Side-chain replacements in a minibinder for an IS200-like transposase domain

The target is a transposase IS200-like domain-containing protein from Pseudomonadota.

Target sequence: MPRKPRFFVPGVPVHVVQRGNNRQAVFFDEHDYRVYLIWLSEAVAAHGCAIHADVLMTNHVHLLMTPLECRSVSSTLQALGRHFVPYINRC

Starting binder sequence: LLALVRVKFKDGGYADRWIEADSLEGVVYAVFDWLASNVSDRRELRRILRSVIENDVPENPSDKEARRIVRISKKVSRMLLRKY

This is the structural model for those sequences.
């Protein structure tokens, strides 16, 4: 799932949407949602995003967050994907 | 539509809930309305809503559903900005 790096203005809230390929499911059960939230929490702490809300739906995710640095969003999403994508692909 | 939603409270804690609605617009409205109830600073809420209106773009502009999601998010943000 290639994602183009984006740079954001520090301190400016952003809405990020991530989707499964070809409208396929991202989450298959409640455990998958909880695993995603664990890795998201670690990623935002490590890479400097303040999460305001996250919305986990079967085939996509909405994140409302404020980056502390211009690379914080892209670094957060990259770190999250490094853990969650292998996890969900074992399904 | 069913969504697991988590919102950060003003005391730094999180709460989550399942939200069910008939449409994507309904889910988005319920999420942003719940966020509005829990953001500690009305100016911060308005900043978030204005940022969505002004800056939200589909990550993949060739994807019709991604464009629809952005359109809905902006519509809902405008509605809530008038309320709060």
């Amino acid at each position: 799932m290639p994602r183009k790096p984006r740079f954001f203005v520090p301190g400016v809230p952003v809405h990020v949407v991530q989707r499964g390929n070809n409208r396929q499911a991202v989450f298959f059960d409640e455990h998958d949602y909880r695993v995603y939230l664990i890795w998201l929490s670690e990623a935002v702490a490590a890479h400097g995003c303040a999460i305001h809300a996250d919305v986990l739906m079967t085939n996509h995710v909405h994140l409302l967050m404020t980056p502390l640095e211009c690379r914080s969003v892209s670094s957060t999403l990259q770190a999250l994907g490094r853990h969650f994508v292998p996890y969900i692909n074992r399904c | 539509l069913l969504a697991l939603v988590r919102v950060k409270f003003k005391d730094g804690g999180y709460a989550d809930r399942w939200i069910e609605a008939d449409s994507l617009e309904g889910v988005v409205y319920a999420v942003f309305d719940w966020l509005a109830s829990n953001v500690s600073d009305r100016r911060e809420l308005r900043r978030i809503l204005r940022s969505v209106i002004e800056n939200d773009v589909p990550e993949n502009p060739s994807d019709k559903e991604a464009r629809r999601i952005v359109r809905i998010s902006k519509k809902v943000s405008r509605m809530l900005l008038r309320k709060y």

All structures and binding outcomes here are computed predictions, with no experimental measurements behind them.

Round 1. Changing Ser73 to Asn, in the binder's third helix, is predicted to weaken binding. Neither version can be placed reliably on the target, so contacts cannot explain the loss. The starting design remains the parent sequence, the best so far and the one on which the next replacement is made.

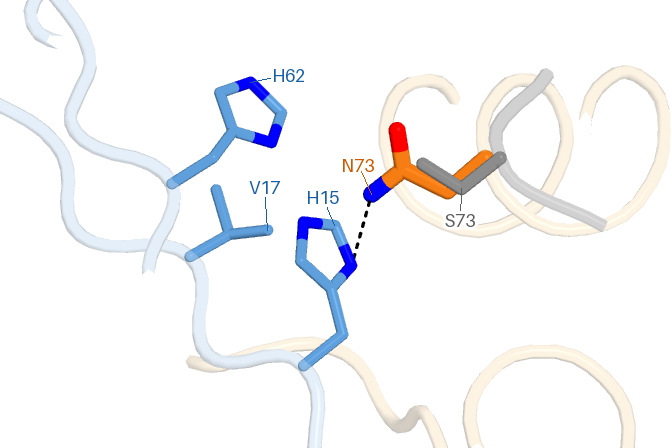
Ser73 to Asn, with the old side chain in gray, the new one in orange, and target His15, Val17 and His62 in blue. Here and below, any dashes link polar atoms that lie close in one sampled model; some don't hold up in repeat predictions, and the text doesn't count them.

Round 2. With Trp18 to Arg, in the binder's second strand, predicted binding is essentially unchanged. The tryptophan has no dependable placement for comparison, while the arginine is modelled in a salt bridge with target Glu30. The charges are complementary, but the pairing brings no net advantage, and Trp18 stays.

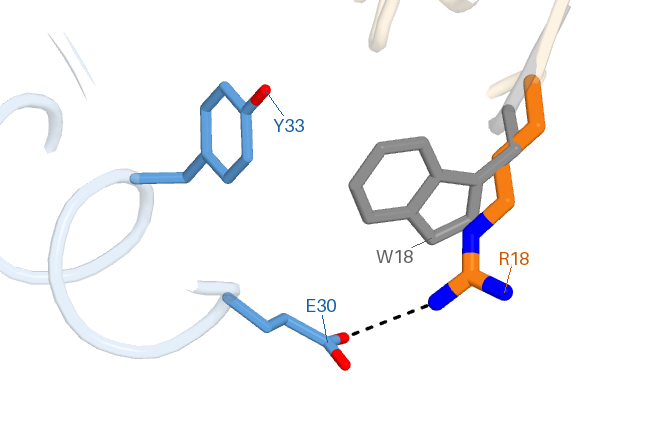
Trp18 to Arg, shown with target Glu30 and Tyr33.

Round 3. The replacement of Val7 to Thr, in the first strand, makes the binder less likely to bind, by the model. The binding geometry is uncertain both before and after. Threonine keeps valine's branched shape but exchanges a methyl group for a hydroxyl, so the position may prefer a nonpolar side chain. Valine is retained.

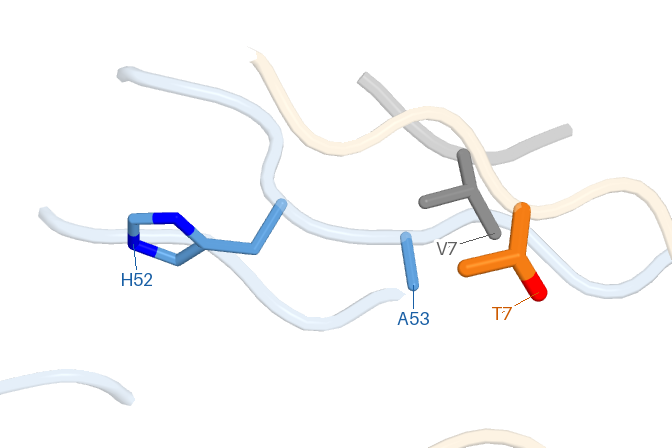
Val7 to Thr, shown with target His52 and Ala53.

Round 4. In the binder's second helix, Ile48 to Asn reduces predicted binding. Neither complex is defined well enough to assign contacts. Asparagine is more polar than isoleucine and less suited to a helix, and either property could contribute. The parent sequence stands.

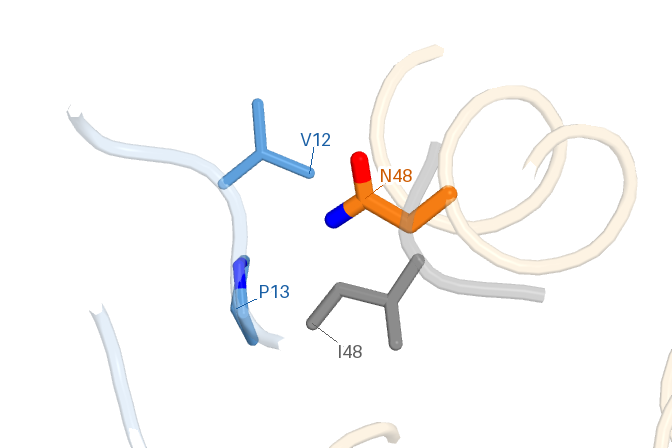
Ile48 to Asn, with the old binder laid onto the new pose and target Val12 and Pro13 drawn.

Round 5. Arg6 to Lys, in the binder's first strand, is predicted to weaken binding. The positive charge is preserved, although a compact amine replaces the broad guanidinium group. Without a trustworthy model of either complex, the cause remains open, and the replacement is dropped.

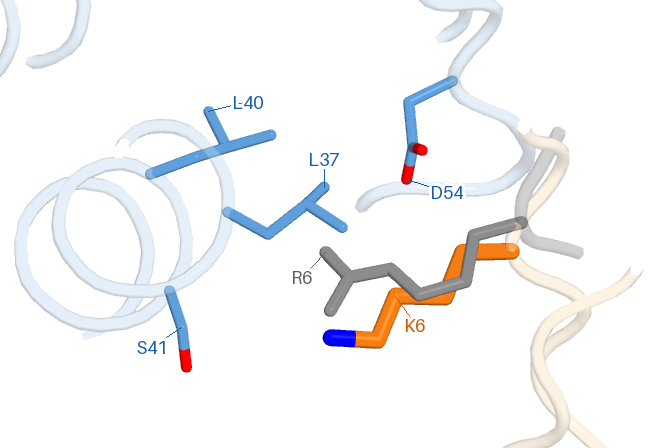
Arg6 to Lys, shown with target Leu37, Leu40, Ser41 and Asp54.

Round 6. Changing Ala3 to Gly, early in the binder's first strand, leaves predicted binding about the same. The alanine's contacts cannot be assigned, and the glycine only grazes target Leu56 and Met57. The methyl group seems to matter little in this background, and the parent sequence keeps Ala3.

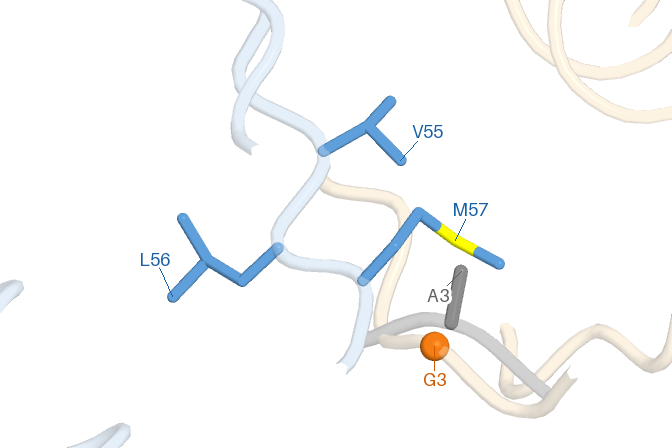
Ala3 to Gly, shown with target Val55, Leu56 and Met57.

Round 7. With Ser51 to Tyr, in the binder's second helix, predicted binding is reduced. A large aromatic ring may be hard to accommodate in place of a small side chain, but neither version docks convincingly enough to confirm this. Serine stays.

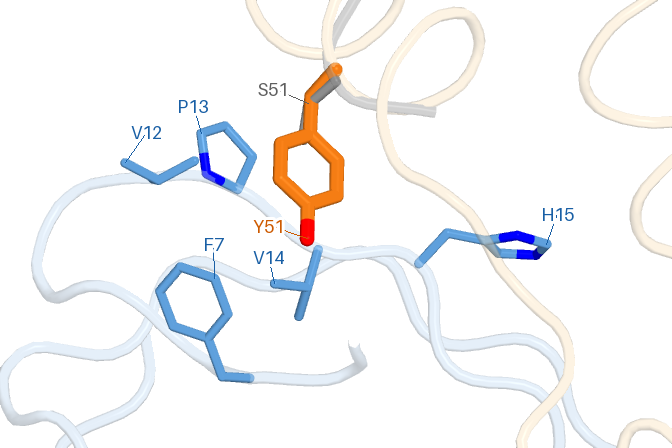
Ser51 to Tyr, shown with target Phe7, Val12, Pro13, Val14 and His15.

Round 8. Val31 to Ser, in the binder's first helix, is predicted to strengthen binding greatly. The valine version has no settled position on the target, whereas Ser31 rests against target Val55, a strand residue. No hydrogen bond from the serine to the target appears, so size is a plausible explanation: a small, unbranched side chain may let the helix approach the strand more closely. This variant becomes the parent sequence.

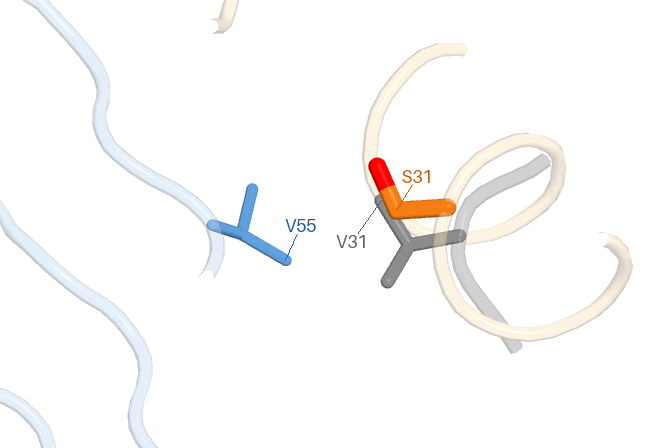
Val31 to Ser, shown with target Val55.

Round 9. Changing Val57 to Trp, in a binder loop, has little effect on predicted binding. The valine has no lasting contact with the target. The tryptophan lies against target Phe8, Val16, Val73, Ser74 and Leu77, and its backbone forms hydrogen bonds with the backbones of target His15 and Val17. A largely nonpolar patch should suit an indole ring, so the contacts do not explain the lack of gain. Val57 is kept.

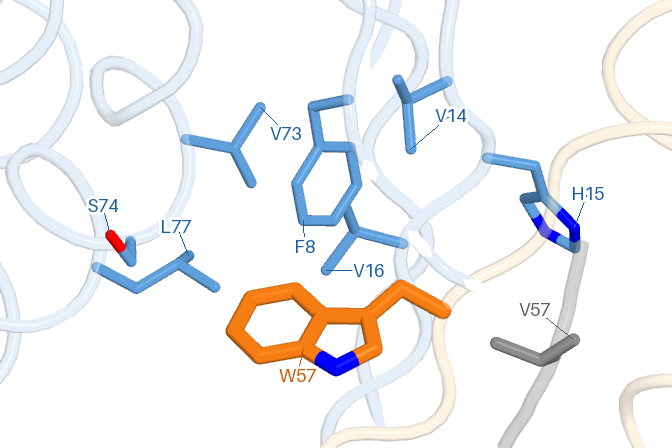
Val57 to Trp, with the old binder laid onto the new pose and target Phe8, Val14, His15, Val16, Val73, Ser74 and Leu77 drawn.

Round 10. With Pro58 to Val, in the same binder loop, predicted binding is improved. The proline has no consistent partner and the valine merely brushes target Val17, but contacts shift elsewhere. Binder Phe32 now meets target His62, binder Leu35 meets target Leu64, and binder Asn55 forms a hydrogen bond to the backbone of target Pro13. Meanwhile, binder Leu1 leaves target Met57, and binder Arg6 loses its hydrogen bond to target Ser41 and its packing against target Asp54. Proline restricts the backbone, so removing it may allow the binder to seat differently. Val58 is carried forward.

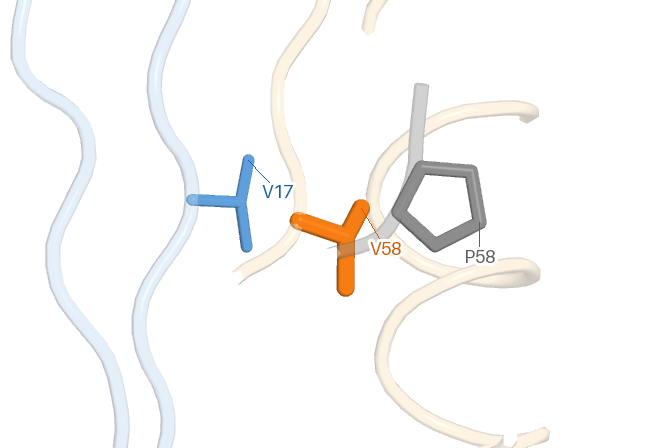
Pro58 to Val, with the old binder laid onto the new pose and target Val17 drawn.

Round 11. Arg47 to Ser, in the binder's second helix, leaves predicted binding roughly unchanged. The arginine forms a hydrogen bond to the backbone of target Gly11 and leans on target Pro13, while the shorter serine keeps only a faint touch on Pro13. These contacts with a target loop apparently contribute little overall. The parent sequence retains Arg47.

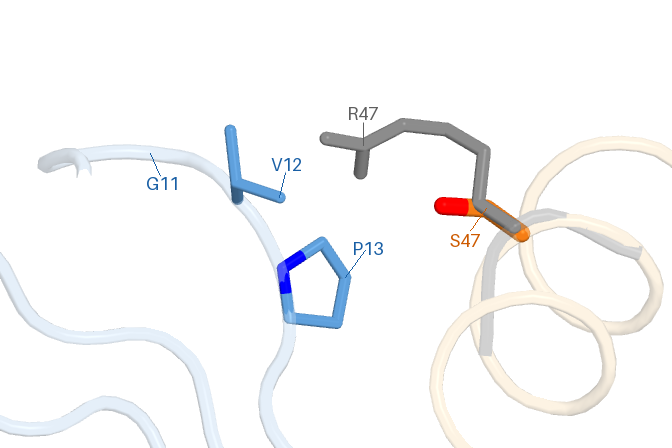
Arg47 to Ser, shown with target Gly11, Val12 and Pro13.

Round 12. After Arg67 to Ser, in the third helix, the binder is about as likely to bind as before, by the model. Neither residue engages the target persistently, which fits the indifference to losing a positive charge. The replacement is not adopted.

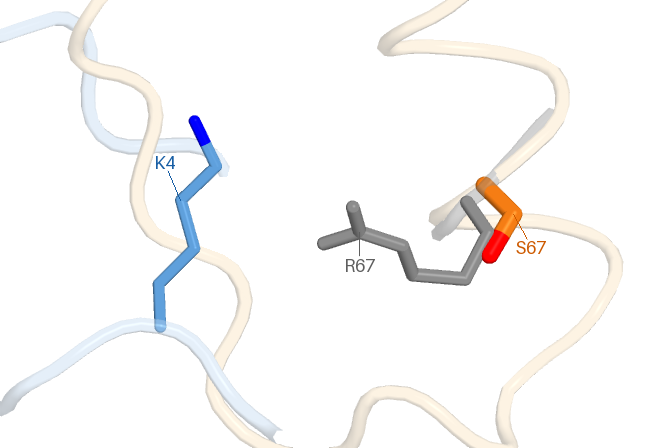
Arg67 to Ser, shown with target Lys4.

Round 13. Lys8 to Tyr, in the binder's first strand, is predicted to strengthen binding. The lysine already lies against target Ile51 and His52 and shares a backbone hydrogen bond with His52. Tyrosine preserves these interactions, extends the packing to target Ala53 and Asp54, and forms a hydrogen bond to Asp54. The gain probably comes from a ring that covers more of the strand and a hydroxyl that suits its polar groups. A hydrogen bond from binder Glu59 to target Gln18 is lost, but Tyr8 joins the parent sequence.

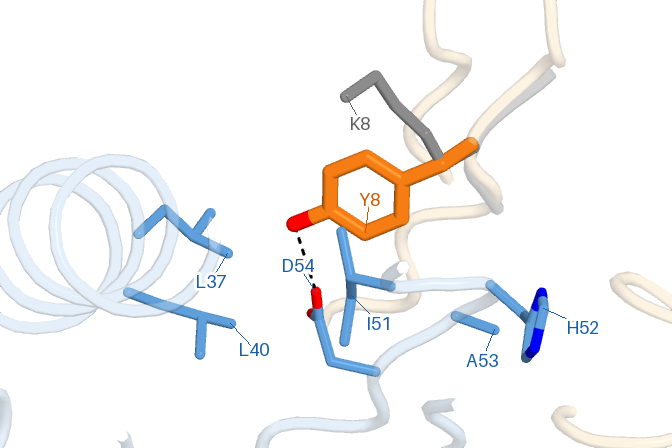
Lys8 to Tyr, shown with target Leu37, Leu40, Ile51, His52, Ala53 and Asp54.

Round 14. In the binder's first helix, Val28 to Ser makes no appreciable difference to predicted binding. A glancing contact with target His62 gives way to an equally light one with target Met57. The same exchange helps at binder position 31, so its value seems to depend on the local fit. Val28 remains.

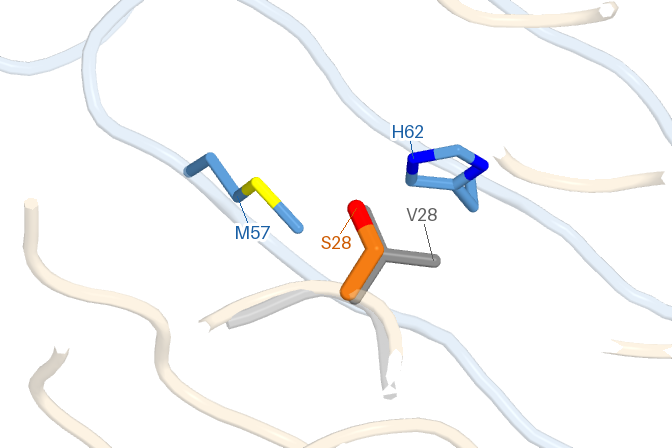
Val28 to Ser, shown with target Met57 and His62.

Round 15. With Val7 to Leu, in the binder's first strand, predicted binding holds steady. Valine skims target His52 and Ala53, and leucine skims only His52. Elsewhere, binder Val57 gains contact with target Arg6, while binder Leu35 parts from target Leu64. Together with the threonine result, obtained in an earlier background, this suggests that nonpolar character matters more here than exact shape. Val7 is kept.

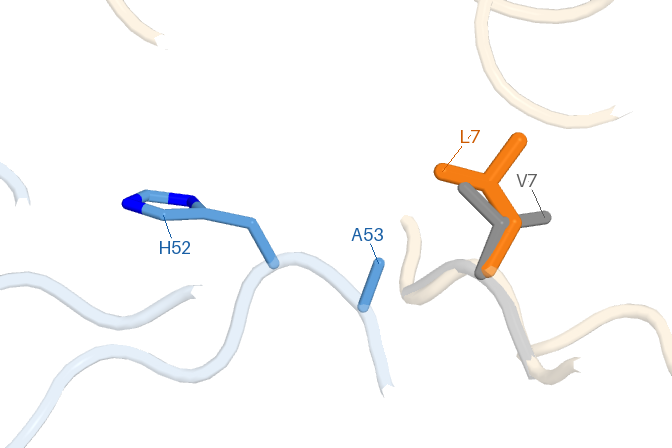
Val7 to Leu, shown with target His52 and Ala53.

Round 16. Changing Val57 to Ile, in the binder's loop, leaves predicted binding much as it is. In contrast to round 9, the valine now sits against target Phe8 and Val16, with backbone hydrogen bonds to target His15 and Val17. Isoleucine keeps these and also reaches target Val14, while binder Glu59 gains packing and a hydrogen bond with target Gln18. Valine appears sufficient, and the parent sequence is unaltered.

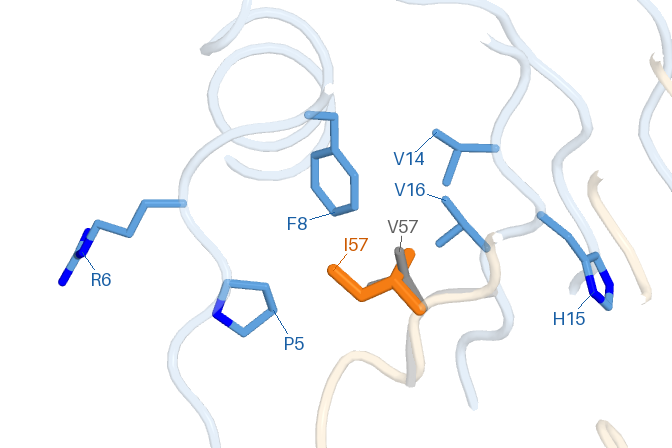
Val57 to Ile, shown with target Pro5, Arg6, Phe8, Val14, His15 and Val16.

The best design of the series combines Val31 to Ser, Pro58 to Val and Lys8 to Tyr. It is far more likely to bind than the starting design, by the model, and its interface is predicted with confidence.

Final binder sequence: LLALVRVYFKDGGYADRWIEADSLEGVVYASFDWLASNVSDRRELRRILRSVIENDVVENPSDKEARRIVRISKKVSRMLLRKY

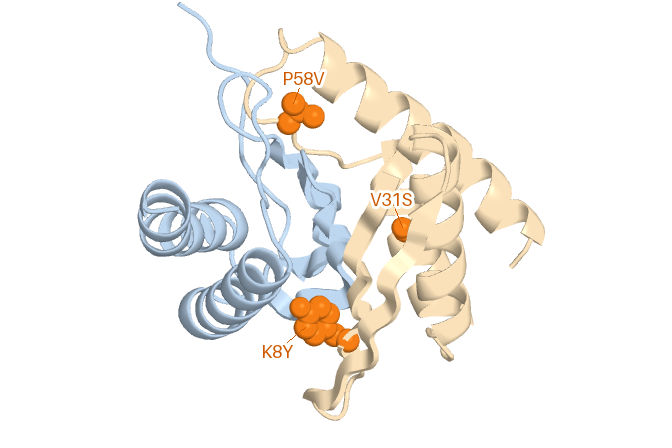
The whole final complex, with the target in pale blue, the binder in pale orange, and the changed side chains Tyr8, Ser31 and Val58 as orange spheres.

For this target, the predictions favor a binder that pairs its backbone with two stretches of strand. Along one, binder Leu4, Arg6 and Tyr8 form hydrogen bonds with target Leu56, Asp54 and His52, respectively, and position 8 does better with tyrosine's ring and hydroxyl than with lysine. Along the other, binder Asn55 and Val57 pair with target His15, and Val57 also with target Val17. This binder loop is favored with valine in place of proline at 58, and a modest nonpolar side chain is enough at 57.

Over the target's strands, the favored arrangement puts a small residue at binder position 31 against target Val55, with larger nonpolar residues nearby: binder Phe32 on target Val55 and His62, and binder Leu35 and Ile48 on target Leu64. Binder Trp18 covers target Glu30 and Tyr33, and binder Ile69 and Val70 cover target Val17. Salt bridges link binder Asp16 to target Arg34 and binder Asp63 to target Arg19, although no replacement tests them.

The predictions argue against valine at binder position 31 and proline at 58. They also disfavor Lys6, Thr7, Asn48, Tyr51 and Asn73 in the binder, though those comparisons lack a reliable bound structure. Extra contacts from a bulkier residue at 57 bring no predicted benefit, while the largest predicted gain comes from a smaller side chain facing target Val55.